# A nanobody against a Neobacillus DUF960 protein

The target was the DUF960 domain-containing protein from Neobacillus: MFEKEKNRFVTRSVDSEVPIEIQVLIWDFIDELKEKRQSEMDYLQVFQLTIQDGVQVIINTQEEPLKEDCIKVTVPKNKMLSTRIWVMDDGNYSTMLFPSDY

The starting nanobody, numbered sequentially rather than by an antibody scheme, was: QVQLVESGGGLVQAGGSLRLSCAASGRILSTYNMGWFRQAPGKEREFVAAIHKYFDITYYADSVKGRFTISRDNAKNTVYLQMNSLKPEDTAVYYCAARRGFVLGSPVGSAAYWGQGTQVTVSS

Predicted structure:
């Protein structure tokens, strides 16, 4: 699940609205979650992005099994984002999308 | 041949500052995310800070956030850790690491290369 590069896509909306720094950060987060969770990785990964005290907070959740991980990173101020992003694996491809793209 | 060499450690009073340096060989800074880890006697090695290999993105352990700053100078092939407002609890051997991952503070499994370490001792 969530195989690297050749099988990873973003929607046109995500590509235009999410800075490349944040896109790469979310894919990096996916890679590390795969290593941590292994067979317990769910096909839908939810990322809630918020800005707290001048830092980018990203909360990841999955439903089955229920898991949550949080990171706080310093990103250039003009690249910070407050939104919700999904990453979905359909068995062949992984897609980063807004919930509204679904 | 890959080498990471730390320097700048020493003895400092609580509330003081130190700057650690990590000199890297070859193209390590353009190839790997860089990080600092530390290990106190009898404890597991713990994550301190990381800097992304390409973007201006940094990540800190909660215990050092606001006090420590990781940075790099690509022209000098060197990564720095500026440590301010030092506490006795910061006493440890500090290691520079070249990491495959960036985001999660996994102490050991994500590092491709380690330095030999530099001792930091903070007296009360």
């Amino acid at each position: 699940m969530f195989e690297k590069e050749k099988n990873r896509f973003v929607t046109r909306s995500v590509d235009s609205e999410v800075p490349i720094e944040i896109q790469v950060l979310i894919w990096d987060f996916i890679d590390e979650l795969k290593e941590k969770r292994q067979s317990e990785m769910d096909y839908l990964q939810v990322f809630q992005l918020t800005i707290q005290d001048g830092v980018q907070v990203i909360i990841n959740t999955q439903e089955e099994p229920l898991k949550e991980d949080c990171i706080k990173v310093t990103v250039p101020k003009n690249k910070m984002l407050s939104t919700r992003i999904w990453v979905m694996d359909d068995g062949n491809y992984s897609t980063m999308l807004f919930p509204s793209d679904y | 041949q890959v080498q990471l060499v730390e320097s700048g450690g020493g003895l400092v009073q609580a509330g003081g500052s130190l700057r650690l340096s990590c000199a890297a060989s070859g193209r390590i800074l353009s190839t790997y995310n860089m990080g600092w880890f530390r290990q106190a006697p009898g404890k597991e090695r713990e994550f301190v800070a990381a800097i992304h290999k390409y973007f201006d993105i940094t990540y800190y352990a909660d215990s050092v956030k606001g006090r420590f700053t990781i940075s790099r100078d690509n022209a000098k092939n060197t990564v720095y850790l500026q440590m301010n407002s030092l506490k006795p609890e910061d006493t440890a051997v500090y290691y520079c690491a070249a990491r495959r991952g960036f985001v999660l503070g996994s102490p050991v499994g994500s590092a491709a290369y380690w330095g030999q370490g530099t001792q930091v001792t903070v007296s009360s």

All structures and binding effects here were predicted, and experiments might show otherwise.

## CDR2 and CDR3 along the target's helix and strand

With F55->H + Y59->H, predicted association with the target deteriorated. In CDR2, F55 had rested against target I20, E21 and V24, and Y59 against the target strand at K72 and V73. Histidine offers less nonpolar surface, a possible cause, but the mutant could not be placed reliably.

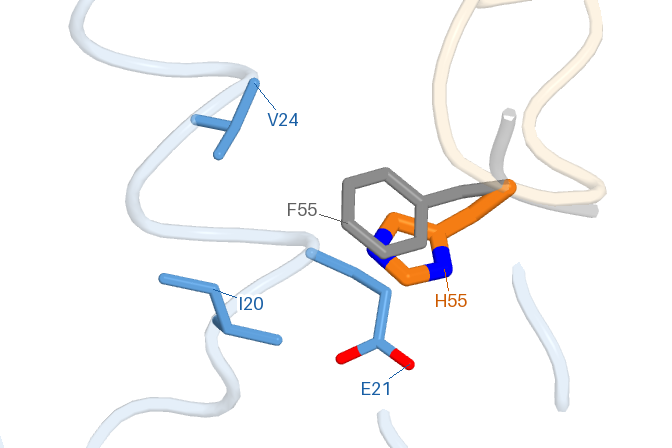
F55->H beside target I20, E21 and V24, with the old side chain gray, the new one orange and target residues blue. These views use one predicted model apiece and draw its polar contacts as dashes; some don't hold up in repeat predictions, and the text doesn't count them.

Modelled engagement by the I57->Y + V103->I + L104->S mutant waned sharply, leaving its position uncertain. I57 had sat among target E21, V73 and V75, while V103 and L104 in CDR3 both met target F29. Crowding by tyrosine or lost hydrophobic contact with serine could have been responsible.

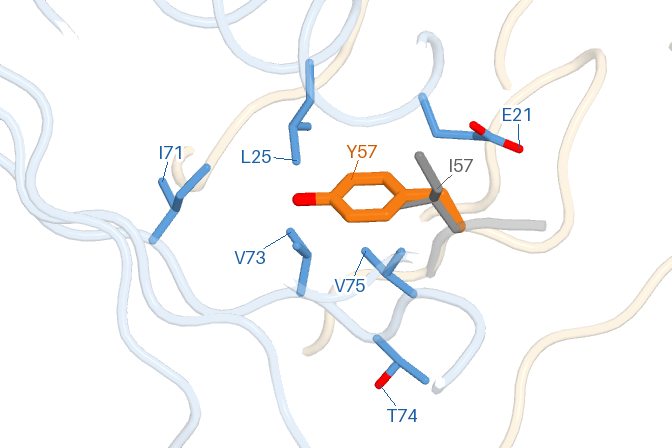
I57->Y overlaid on the parent pose, near target E21, L25, V73 and V75.

D56->E + G101->L + V103->T was predicted to bind more loosely than the parent sequence. D56 and G101 had only grazed the target, whereas V103 lay against target D28, F29 and I71. No dependable pose emerged, though threonine's hydroxyl might have suited that largely nonpolar site poorly.

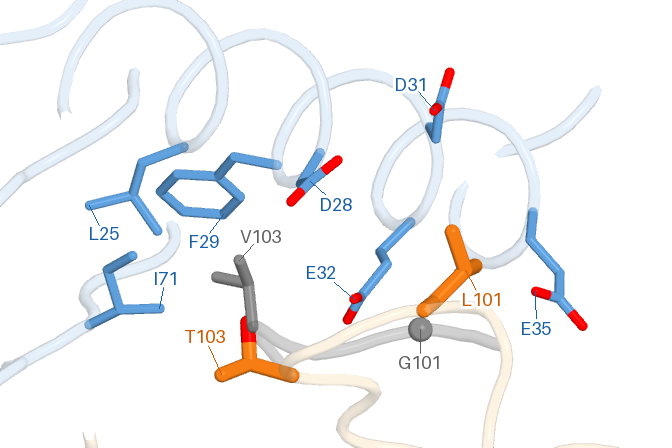
V103->T and G101->L overlaid on the parent pose, near target F29, E32, E35 and I71.

For Y59->W + F102->K, the computed verdict was an impaired binder, with no trustworthy docking. The substitutions enlarged the ring beside target K72 and V73 and put a charge where F102 had covered target L25. Their effects could not be separated.

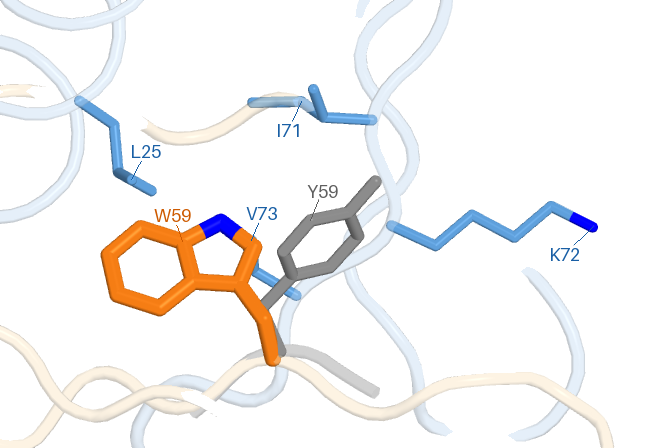
Y59->W beside target L25, I71, K72 and V73.

Comparing F55->H + D56->V + F102->N with the parent sequence, the prediction strongly favored the parent. The new contacts were unresolved, but both phenylalanines that had leaned on the target helix, around V24 and L25, had become polar residues, plausibly weakening hydrophobic packing.

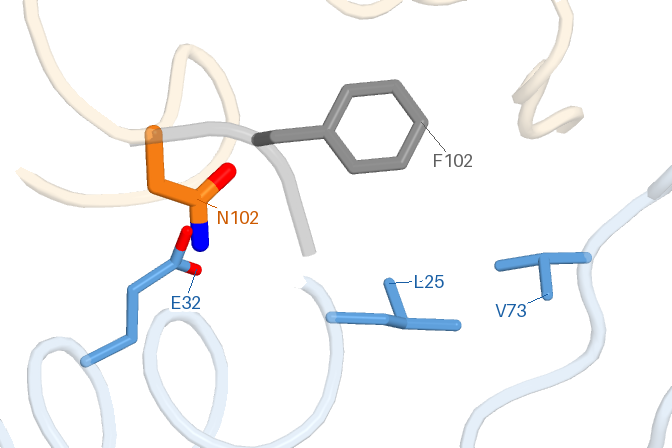
F102->N overlaid on the parent pose, near target L25, E32 and V73.

With Y59->K, predicted association improved greatly, and this became the parent sequence. Lysine only brushed target K72 and V73, where tyrosine had made firm contact, while binder L104 gained contacts with target L33 and D69. Perhaps CDR3 had settled better, but the contacts at 59 did not explain the gain.

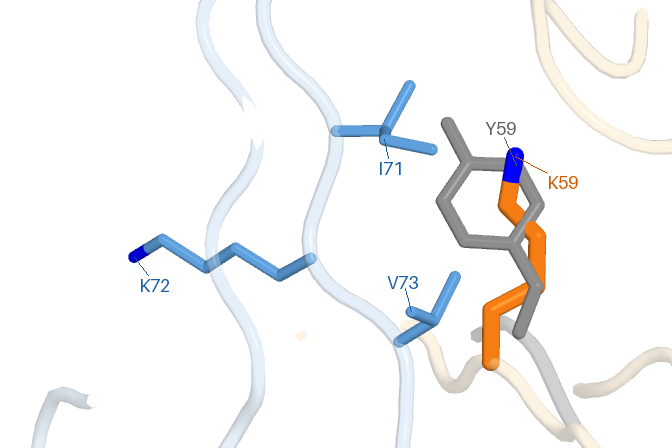
Y59->K beside target I71, K72 and V73.

## The loops around target D28 and E32

Computed engagement by the V103->I mutant was essentially unchanged, so valine stayed. Isoleucine kept the contacts with target D28, F29, E32 and I71 and the backbone hydrogen bond to E32, and also reached L25. Binder I57 meanwhile traded target E21 for L25. The site apparently had room for another carbon without rewarding it.

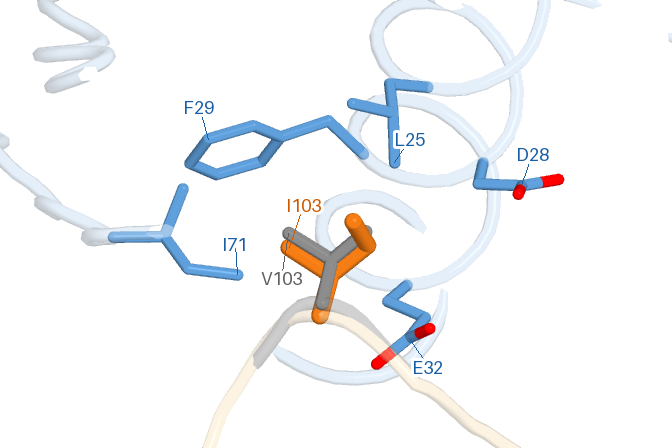
V103->I among target L25, D28, F29, E32 and I71.

K53->R + L104->F was predicted to bind more tightly, and both substitutions were carried forward. K53 had lacked a steady partner, whereas arginine, with its longer reach and forked guanidinium, formed a salt bridge with target D28. F104 kept leucine's contacts with target F29, E32, L33 and D69 and extended to K36. Either change could have supplied the gain.

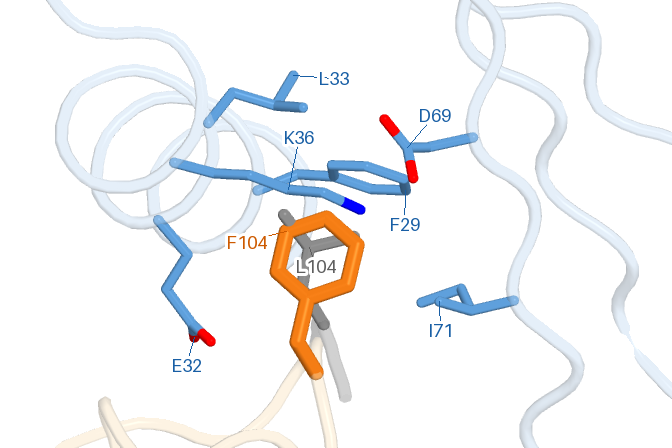
L104->F among target F29, E32, L33, K36, D69 and I71.

For K59->Y + G101->R + V103->I, the model's verdict was a badly impaired binder. Y59 regained target K72, and R101 formed a salt bridge with target E35 and a hydrogen bond to the D31 backbone. However, I103 lacked valine's hydrogen bond to target E32, R53 lost target D28, F102 lost V73 and F104 lost K36. The new contacts seemed to come at the expense of established ones.

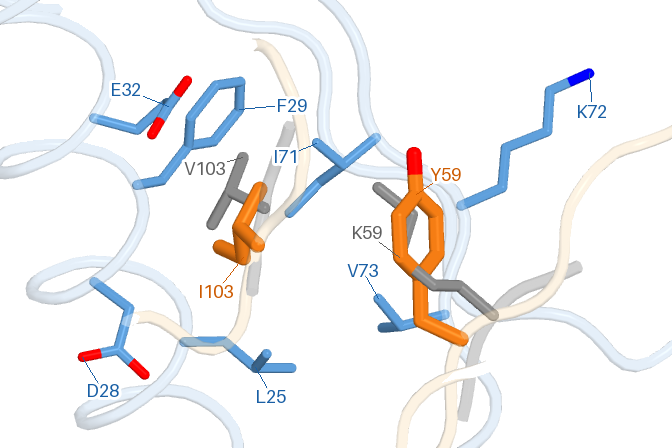
V103->I and K59->Y near target D28, F29, E32, I71, K72 and V73.

Between R53->Q + G101->S + V103->N + F104->V and the parent sequence, the parent held a large predicted advantage. Glutamine lacked the charge that had paired with target D28, and the two residues over target F29 had become polar or smaller. With no credible pose, these remained only possible causes.

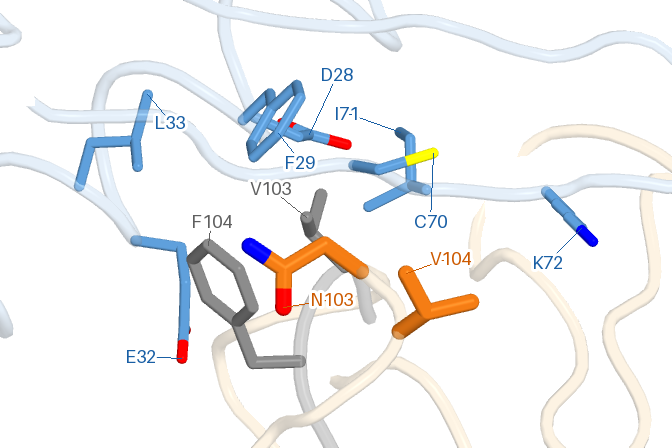
F104->V and V103->N near target D28, F29, E32, L33 and I71.

With F102->K + G109->E, modelled association deteriorated severely, and the binding geometry was uncertain. G109 had made no lasting contact, but F102 had spanned target L25 and V73. Lysine would suit that hydrophobic pair poorly, although neither mutant containing it tested it alone.

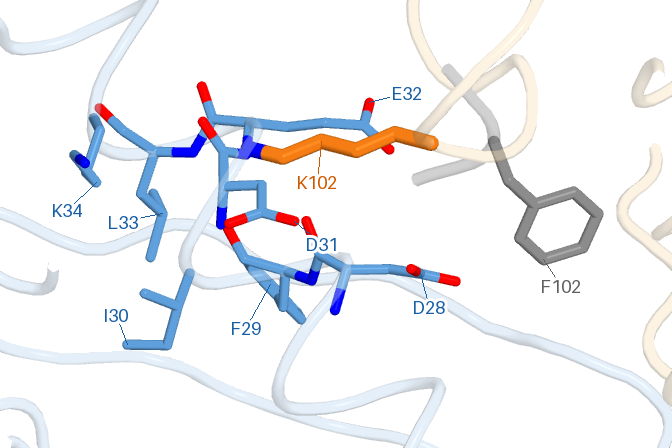
F102->K overlaid on the parent pose, near target residues D28 through K34.

## Between the helix and strand, and along the rim

Predicted engagement by the I57->S mutant fell steeply. Isoleucine had nestled against target E21, V73 and V75, whereas serine merely skimmed L25, V73, T74 and V75. As a lone substitution, this was good evidence that the site needed nonpolar bulk between the helix and strand.

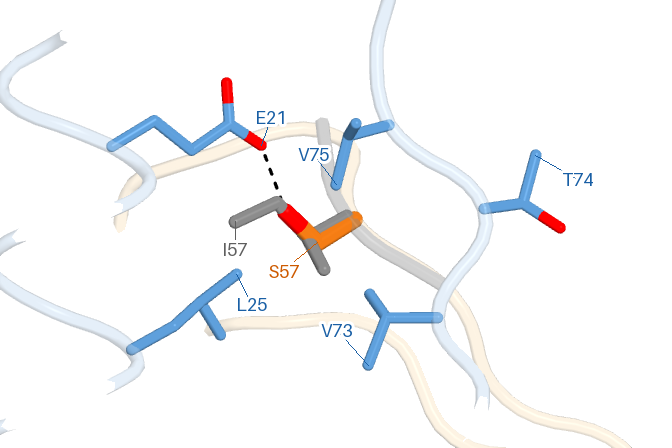
I57->S among target E21, L25, V73, T74 and V75.

F55->S + I57->L + G101->S + V108->L was expected to bind far more loosely, and yielded no convincing pose. Serine removed the ring against target I20, E21 and V24, and leucine changed the branching beside target V73 and V75. Those seemed likelier causes than changes at G101 and V108, which had little or no target contact.

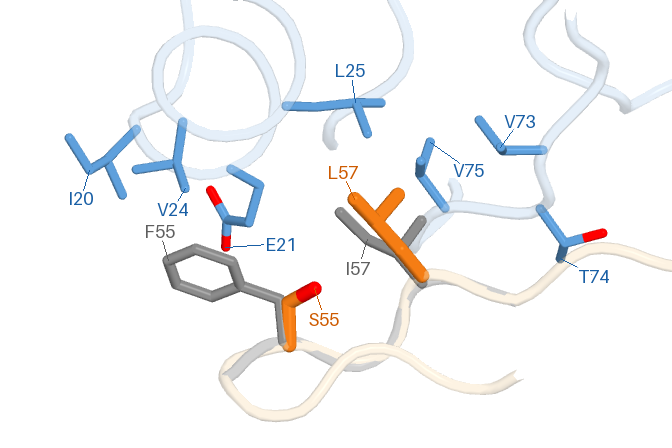
I57->L and F55->S overlaid on the parent pose, near target I20, E21, V24, V73 and V75.

For Y54->R + G101->R + V103->I + P107->S, the computed verdict was an improved binder, which became the parent sequence. R101 lay along target E32 and formed a salt bridge with E35, while I103 added target L25 and this time kept its hydrogen bond to E32. R54 lightly touched target I20 and V24, which tyrosine had not, and position 107 stayed clear. R101 and I103 had fared badly alongside K59->Y, so their effect evidently depended on the accompanying substitutions.

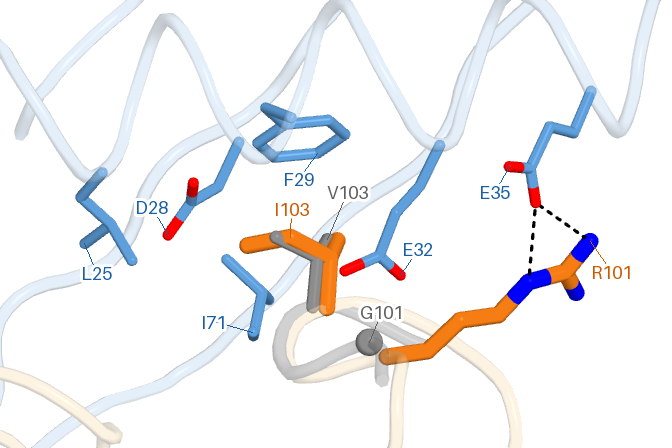
V103->I and G101->R near target L25, F29, E32, E35 and I71.

Setting I28->T + K59->Y + R99->L against the parent sequence, the prediction favored the mutant, and all three were kept. Lysine had by then lain against target I71, and tyrosine met both I71 and V73, although F104 lost target F29. Binder positions 28 and 99 had no steady target contact before or after. Since removing Y59 had helped earlier, these contacts explained little, and indirect effects on loop shape were possible.

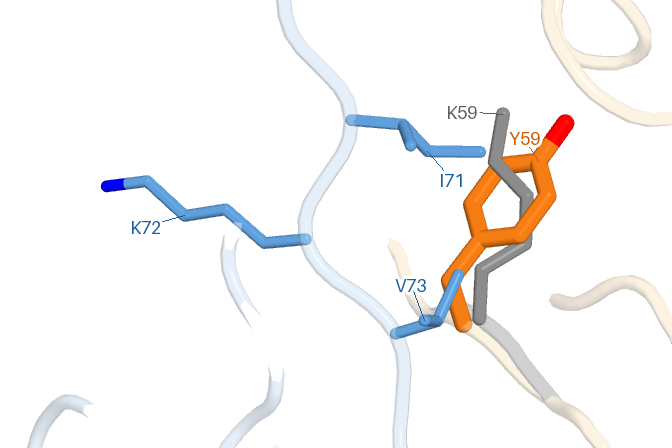
K59->Y beside target I71, K72 and V73.

With R53->I + F55->L + Y59->F + F104->Y, predicted association worsened greatly, and the mutant's placement was unreliable. Isoleucine could not replace the salt bridge to target D28, and leucine offered less surface to target I20 and V24. A hydroxyl also disappeared beside target I71 and appeared near target L33 and D69. No single cause could be identified.

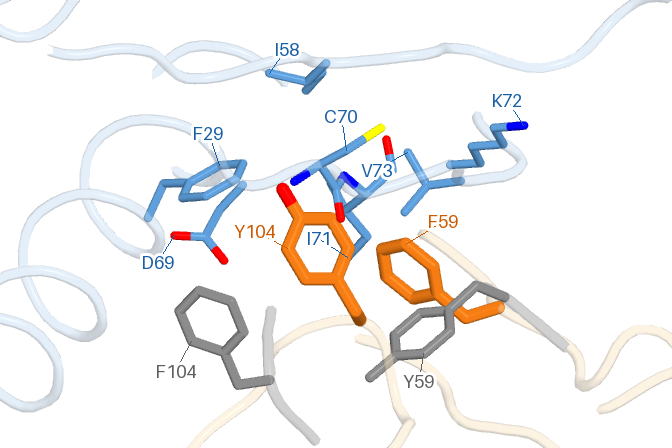
F104->Y and Y59->F overlaid on the parent pose, near target F29, D69, I71 and V73.

Modelled engagement by the R54->D + R101->S + V108->T + G109->E mutant stayed about level, and the parent sequence was retained. S101 still touched target E32 but gave up the E35 salt bridge, D54 lost a faint contact with target V24, and positions 108 and 109 remained away from the target. The salt bridge therefore looked dispensable, unless another substitution compensated.

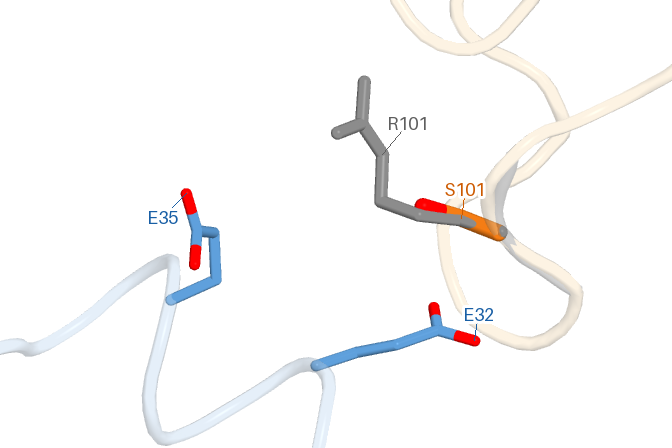
R101->S beside target E32 and E35.

D56->V was predicted to be practically indistinguishable from the parent sequence and was not adopted. Both side chains only grazed target T74, V75 and P76, which probably explained why swapping a charge for a nonpolar group mattered so little.

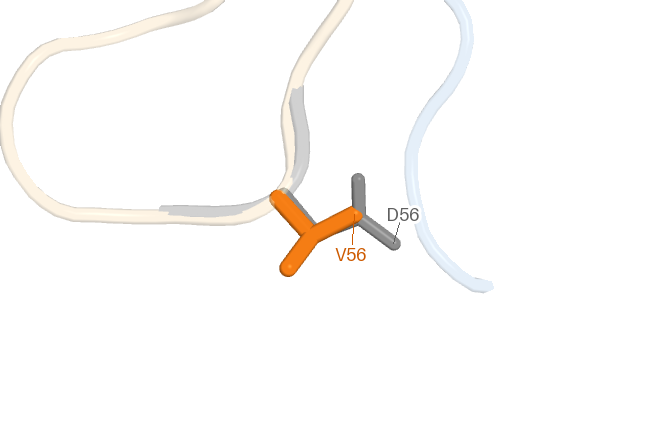
D56->V, with no target residue close enough to be drawn.

## The whole interface

The best design carried I28->T + K53->R + Y54->R + R99->L + G101->R + V103->I + L104->F + P107->S, with position 59 back at tyrosine. Its interface was modelled with confidence, and it was predicted to bind far better than the starting nanobody.

Its sequence was: QVQLVESGGGLVQAGGSLRLSCAASGRTLSTYNMGWFRQAPGKEREFVAAIHRRFDITYYADSVKGRFTISRDNAKNTVYLQMNSLKPEDTAVYYCAALRRFIFGSSVGSAAYWGQGTQVTVSS

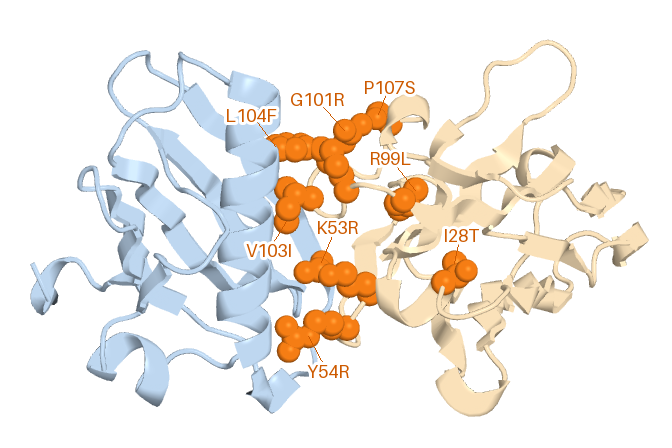
The final complex, with the target pale blue, the binder pale orange and side chains differing from the start as orange spheres.

The predictions favored a hydrophobic core across the target's helix and strand. In CDR2, F55 covered target I20 and V24, and I57 filled the space beside target V73 and V75. In CDR3, F102 met target L25 and V73, valine or isoleucine at 103 met target F29 and I71, and F104 reached target L33 and K36.

Polar contacts framed that core. Target D28 paired with binder R53 and formed a hydrogen bond with H52, target E32 bonded to the binder backbone at 102 to 104, and binder T58 paired backbone to backbone with target T74. Position 56 tolerated aspartate or valine, arginine at 101 appeared optional, and the choice of lysine or tyrosine at 59 depended on context.

The predictions argued most directly against a small polar residue at 57. Polar replacements at 55 and 102 to 104, and loss of the positive charge at 53, also looked worth avoiding, although those were only tested in combination.